# Nanobody mutations against an Rdx family protein

The target was an Rdx family protein from Natronomonas.

Target sequence: MVSVDIEYCAPCGLAGTAVTTRRVLVDRLRGYDEVDGVRVEPTHEMVFGVRVGGDRVWTVDPTDRVDPMEAVAAVRTWLRA

Starting nanobody, numbered sequentially along the chain: EVQLVESGGGLVQPGRSLTLSCAASGFTSSSDIMGWYRQAPGKQRELVAAILSEATRYADSVKGRFTISRDNAKNSIYLQMNSLRPEDTALYYCAKATNDDGRINSASSYDYWGQGTQVTVSS

Structure prediction before any mutation:
């Protein structure tokens, strides 16, 4: 069992983006029984990224457009061996 | 299009270290899988290490001895090889995959390959 964690820069105003990304990941990871859950984690660091079991598999500059489907692709790729 | 050029191979004694470099030209993304494969004579090409963003994966035979890293500004990945053994002797290839149906451990998932750099570990 692994968790998926979305880290986001809270001072950057990215909470809404993080919630949207979480919803997309929950939907697109249906059927991955090894996934324990998808969580959002606010931070003061200038990041927007996704960890799987503690490993950051995807990140973007917080000033850039966030495409949640890129995060989906990274998580799926990492979970498939 | 994308070209991958490995360097840093050579002849070294057991227990010594080498660093391999792979410079990518053309379009690349930090969201792409990049990795190192190796092939010894008479053997199948095998995964050594892979990197996706900051996450890394290693073959069991090299865990604790080899470290993959990425420098996005230089479009390059590196393989630090410590405590080298004769069984690490092989042609080392840099590889890259760009689709989300890829599997890190499957050579057929990788779209681009370098020409390889020889590592020979011998007394």
């Amino acid at each position: 069992m692994v968790s998926v964690d979305i880290e986001y820069c809270a001072p950057c105003g990215l909470a809404g983006t993080a919630v949207t990304t979480r919803r997309v990941l929950v939907d697109r990871l249906r059927g991955y029984d090894e996934v324990d859950g998808v969580r959002v984690e606010p931070t003061h660091e200038m990041v927007f990224g996704v960890r799987v079991g503690g490993d950051r598999v995807w990140t973007v500059d917080p000033t850039d457009r966030v495409d949640p489907m890129e995060a989906v692709a990274a998580v799926r790729t990492w979970l498939r061996a | 299009e994308v070209q991958l050029v490995e360097s840093g191979g050579g002849l070294v004694q057991p227990g010594r270290s080498l660093t391999l470099s792979c410079a990518a030209s053309g379009f690349t993304s930090s969201s792409d899988i990049m990795g190192w494969y190796r092939q010894a004579p008479g053997k199948q090409r095998e995964l050594v290490a892979a990197i996706l963003s900051e996450a890394t994966r290693y073959a069991d035979s090299v865990k604790g001895r080899f470290t993959i890293s990425r420098d996005n500004a230089k479009n390059s990945i590196y393989l630090q090889m410590n405590s080298l053994r004769p069984e690490d002797t092989a042609l080392y290839y840099c590889a890259k995959a760009t689709n989300d149906d890829g599997r890190i451990n499957s050579a057929s998932s990788y779209d681009y390959w370098g020409q390889g750099t020889q590592v020979t570990v011998s007394s």

All structures and binding outcomes described here were predicted computationally rather than measured.

## Trial 1: I104V

I104V gave a large predicted loss against the starting design. Binder I104, in CDR3, had rested against target W78, and the variant could not be placed reliably. Valine is one methyl group shorter and may have fitted the tryptophan less well.

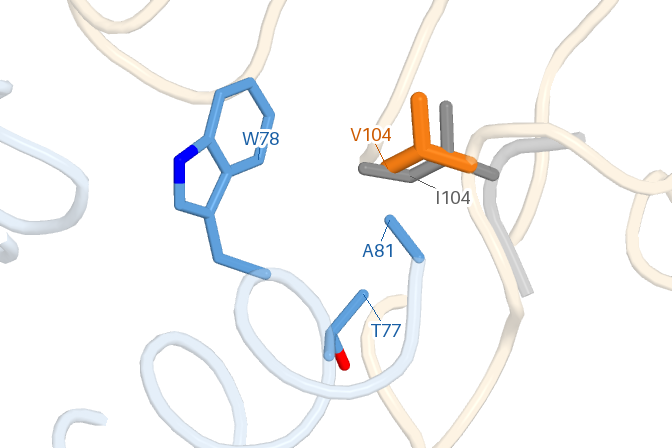
I104V beside target T77, W78 and A81, with the old side chain gray, the new one orange and target residues blue. The close-ups each come from a single predicted structure, whose polar contacts are dashed; the text follows the consensus of the predictions, so the two can differ.

## Trial 2: S53Q/E54D/R103Y

S53Q/E54D/R103Y was predicted to impair binding. Binder S53 had touched target V57, E54 had formed a salt bridge and a backbone hydrogen bond with target R56, and R103 had grazed target R80 and A81. Without a dependable model, the three effects could not be separated.

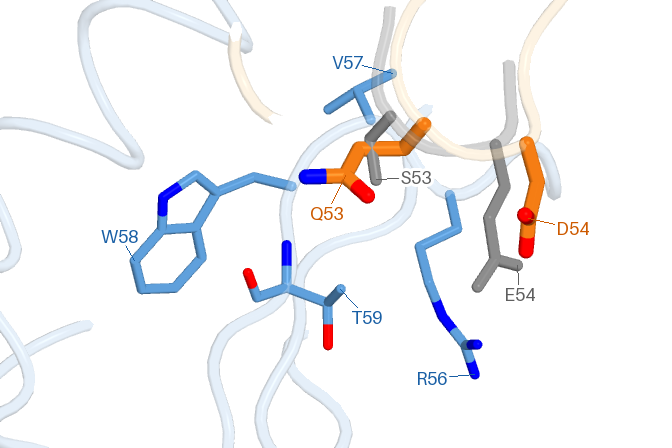
S53Q and E54D along target R56 to T59.

## Trial 3: A55M

A55M brought a large predicted loss. Binder A55, in CDR2, had nestled among target D55, V57 and W78 while pairing its backbone with target R56. The variant's placement was uncertain, but methionine was probably too bulky for such a close approach.

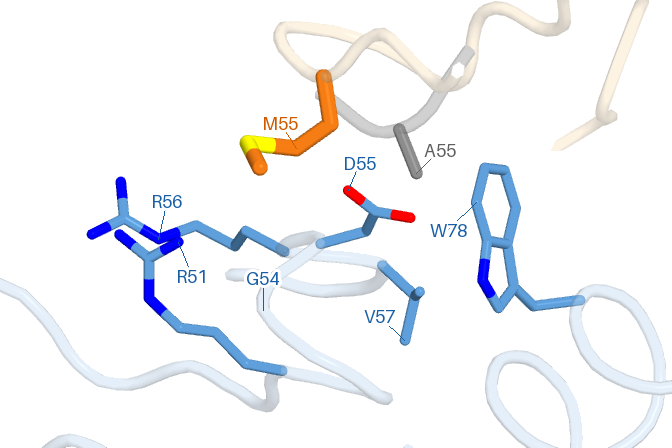
A55M among target D55, R56, V57 and W78.

## Trial 4: A55H

A55H was predicted to impair binding severely. No convincing complex emerged with a ring in place of alanine's methyl group. As with flexible methionine, the likely cause was a lack of room beside target V57 and W78.

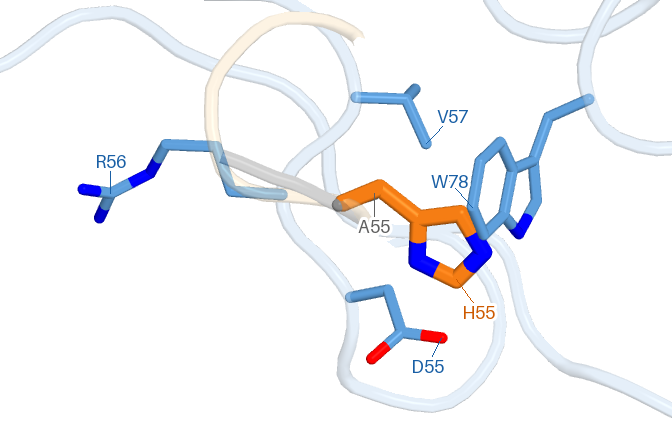
A55H, overlaid on the incumbent's pose, near target D55, V57 and W78.

## Trial 5: R57N

For R57N, the predicted loss was large. Binder R57 had lain against target W78 and hydrogen-bonded to its backbone. Asparagine can also donate hydrogen bonds but may have been too short, although no reliable structure showed this.

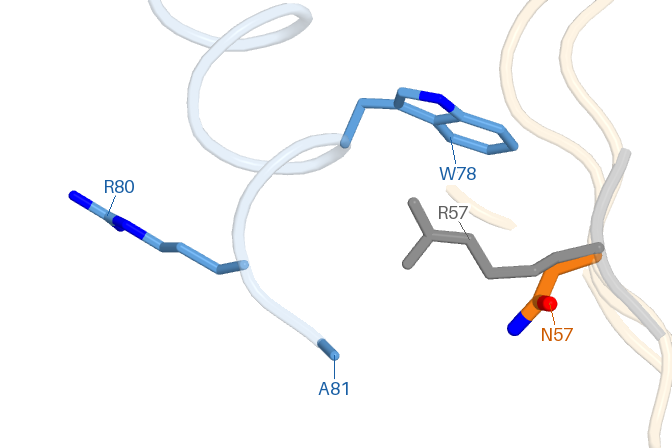
R57N, overlaid on the incumbent's pose, near target W78, R80 and A81.

## Trial 6: R57L

R57L produced a large predicted loss. Its binding geometry was unresolved. Leucine offers nonpolar surface but no side-chain donor for the backbone of target W78. Together with R57N, this suggested that the position needed both reach and hydrogen bonding.

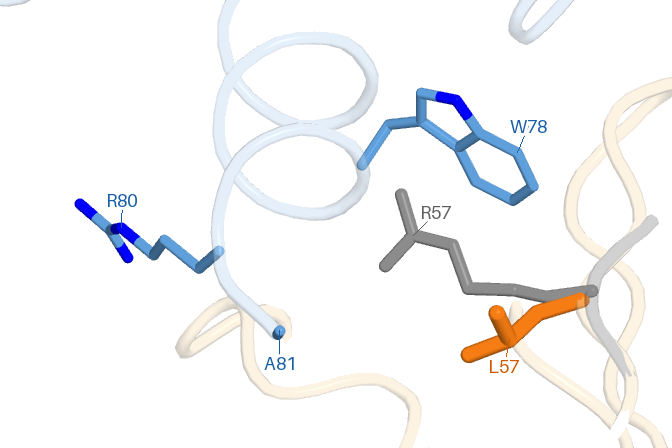
R57L, superimposed on the incumbent's pose, beside target W78, R80 and A81.

## Trial 7: S31R/L52K/N105L

S31R/L52K/N105L was predicted to impair binding greatly. Binder S31 had brushed target W58 and E70, L52 had sat against target V57, A74 and W78, and N105 had met target A81. Charged lysine on that hydrophobic patch was a plausible culprit, but it was never tested alone and the variant had no trustworthy pose.

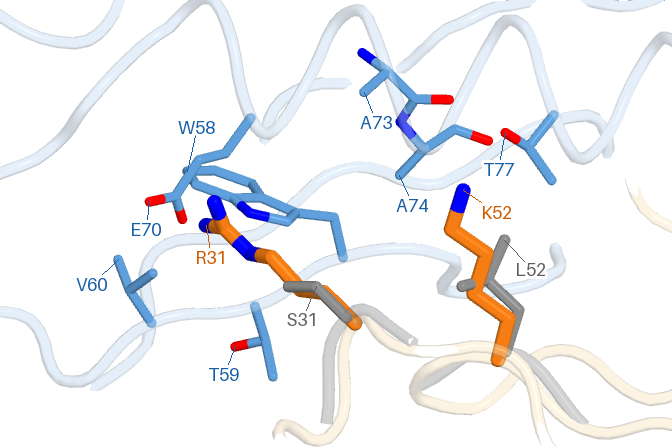
L52K and S31R, overlaid on the incumbent's pose, near target W58, E70, A74 and T77.

## Trial 8: S31N

S31N gave a predicted gain and became the incumbent. Where serine had made only glancing contact, binder N31 leaned on target W58 and hydrogen-bonded to the backbone of target T59. The longer amide apparently reached a strand that the hydroxyl could not engage. In CDR3, binder D101 gained contact with target R76, and the backbone of binder G102 gained a hydrogen bond to target T77.

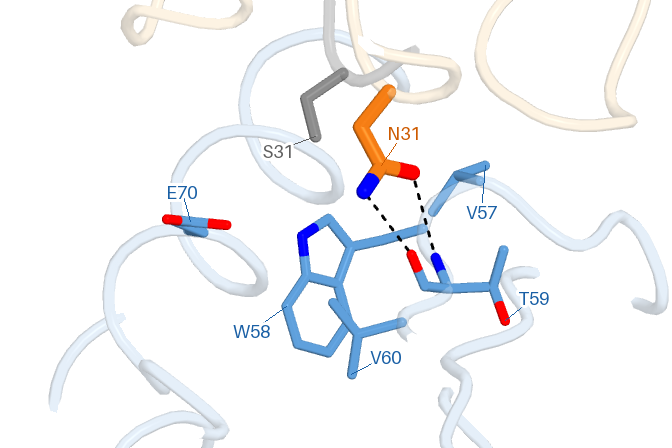
S31N beside target W58, T59 and E70.

## Trial 9: E54D

E54D was a predicted loss against the S31N incumbent. Aspartate kept the backbone hydrogen bond, packing and salt bridge with target R56, so the contacts did not explain the result. The shorter side chain may have made the geometry less favorable.

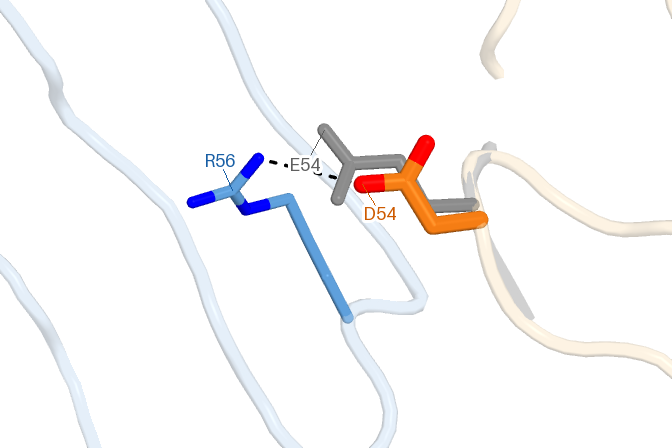
E54D next to target R56.

## Trial 10: S53F/R57H/D101S

A large predicted loss followed S53F/R57H/D101S. No pose was dependable. Serine removed the charge with which binder D101 had bridged target R76 and R80, phenylalanine added bulk near target V57, and histidine shortened the reach toward target W78. Any of these could have contributed.

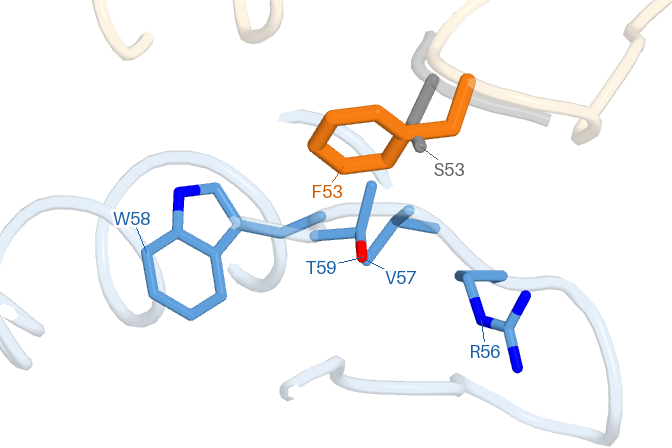
S53F, overlaid on the incumbent's pose, along target R56 to T59.

## Trial 11: S53N/R57E/D101G

S53N/R57E/D101G was predicted to impair binding heavily. The variant, which could not be positioned with confidence, had a larger residue beside target V57, a reversed charge beside target W78 and no acid at binder position 101. Losing the hydrogen bond and salt bridges of binder R57 and D101 was a possible cause.

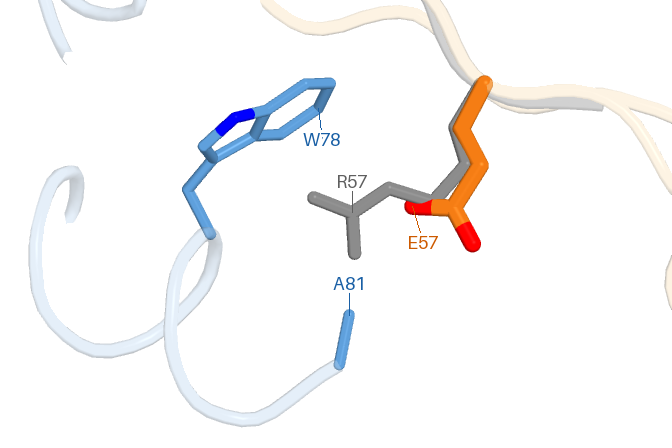
R57E, superimposed on the incumbent's pose, near target W78 and A81.

## Trial 12: I33L

I33L was predicted to improve binding, making S31N/I33L the incumbent. Binder I33 had pressed against target T77, whereas leucine only skimmed it. That threonine gained contact with binder I104 and lost a hydrogen bond to binder N99. Moving the side-chain branch may have let CDR3 settle differently, though the contacts gave no clear explanation.

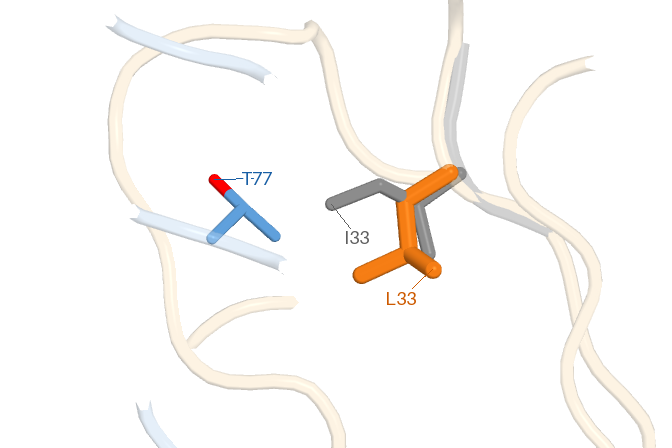
I33L next to target T77.

## Trial 13: N31P/N99Q/N105S

N31P/N99Q/N105S led to a large predicted loss. The complex was poorly defined. Proline removed the amide of binder N31, which had engaged target W58 and T59, and would constrain CDR1. Binder N99 had hydrogen-bonded to the backbone of target E70 and N105 had touched target A81, so the blame could not be assigned.

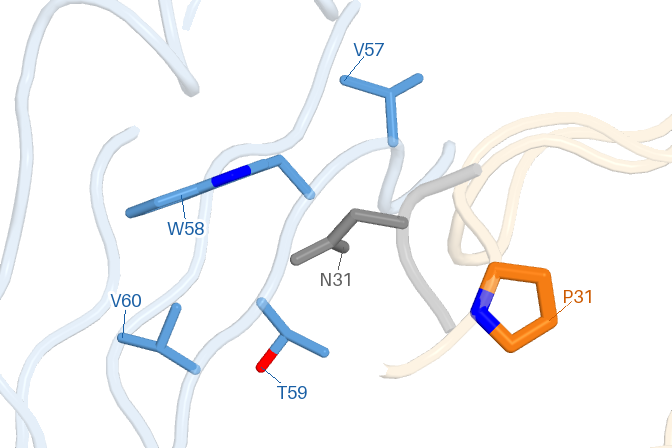
N31P, overlaid on the incumbent's pose, along target V57 to V60.

## Trial 14: D101E

D101E left predicted binding essentially unchanged and was not kept. Aspartate had formed salt bridges with target R76 and R80 and a backbone hydrogen bond to the latter. Glutamate bridged only target R76 but lay against it and target A73, while binder I104 lost contact with target T77. These changes seemed to cancel.

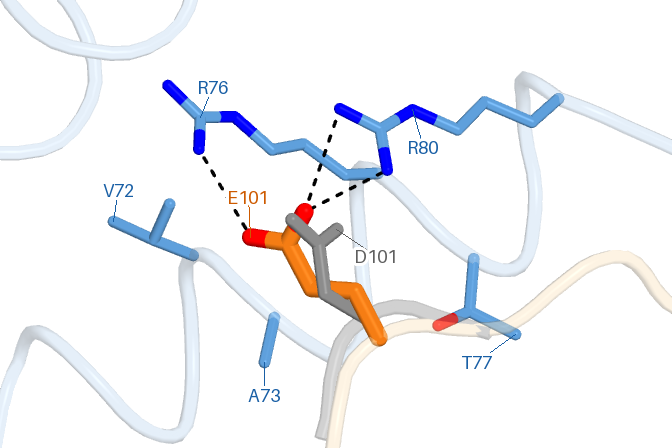
D101E among target A73, R76 and R80.

## Trial 15: N31H

N31H was predicted to impair binding. Histidine retained asparagine's contacts and added hydrogen bonds to target W58 and E70. However, binder D101 lost its salt bridge to target R80, and binder I104 and N105 parted from target T77 and A81, respectively. Accommodating the ring in CDR1 may have cost CDR3 its fit.

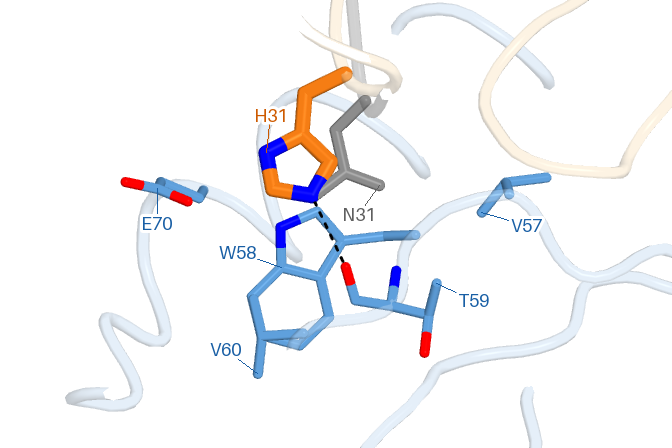
N31H beside target W58, T59 and E70.

## Trial 16: L52H/T56V/I104V

With L52H/T56V/I104V came a large predicted loss. No reliable arrangement was found. Histidine brought polarity to the hydrophobic patch around target V57 and A74, binder T56 had only grazed target W78, and binder I104 had contacted target T77 and W78. Since I104V alone had been costly earlier, this said little about the other two mutations.

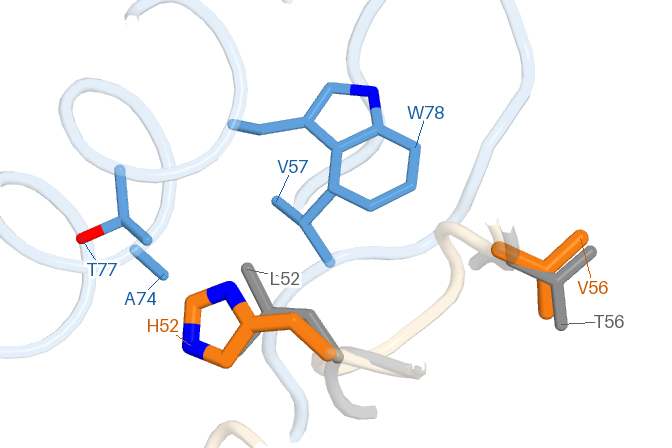
L52H and T56V, overlaid on the incumbent's pose, near target V57, A74, T77 and W78.

## Trial 17: S30K/D101E/I104P

S30K/D101E/I104P yielded a predicted gain and was carried forward. Binder S30 had lacked a steady partner, whereas K30 lay against target T59 and formed a salt bridge with target D61. Binder E101 contacted target A73 and now bridged both target R76 and R80. Binder P104 preserved contact with target T77 and W78, and binder R57 gained a hydrogen bond to the backbone of target R80. As D101E alone had been neutral, the gain probably involved the new charge pair, proline's stiffening of CDR3, or the combination.

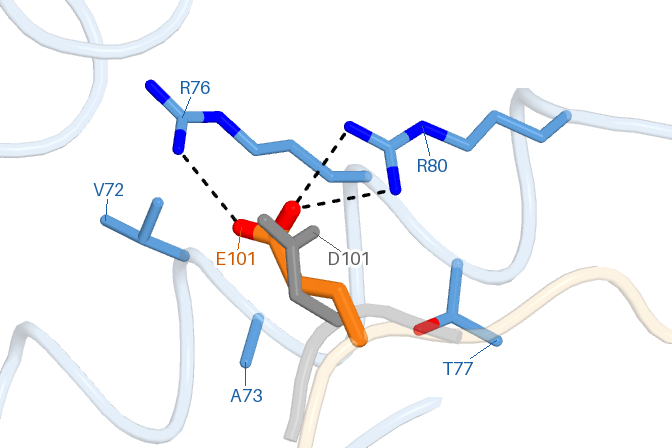
D101E beside target A73, R76, T77 and R80.

## The final design

The best design carried S30K/N31 in CDR1 among its full set of mutations, S30K/S31N/I33L/D101E/I104P, and showed a large predicted gain over the start, with a confidently modelled interface.

Final sequence: EVQLVESGGGLVQPGRSLTLSCAASGFTSKNDLMGWYRQAPGKQRELVAAILSEATRYADSVKGRFTISRDNAKNSIYLQMNSLRPEDTALYYCAKATNDEGRPNSASSYDYWGQGTQVTVSS

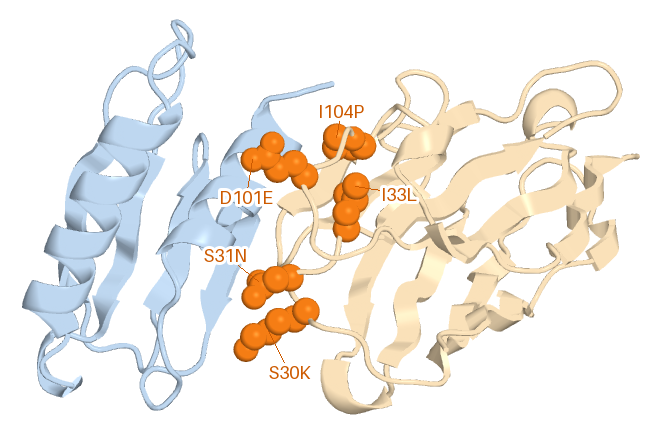
The final complex, with the target pale blue, the binder pale orange and the mutated side chains as orange spheres.

## What the predictions favored

The predictions favored leaving CDR2 intact: hydrophobic L52 against target V57, A74 and W78, small S53 and A55 beside the target strand, glutamate at binder position 54 for target R56, and arginine at binder position 57 reaching the backbone of target W78.

In CDR1, they favored asparagine at position 31 for target W58 and T59, and leucine at 33. In CDR3, the better designs kept an acid at 101 facing target R76 and R80, and isoleucine or proline at 104 against target W78. That proline and binder K30, opposite target D61, were supported only in combination.

The binder changes to avoid were bulk at 55, shorter side chains at 54 or 57, histidine at 31 and valine at 104. Polar residues at 52 and removal of the acid at 101 also looked unfavorable, though both were tested only alongside other mutations.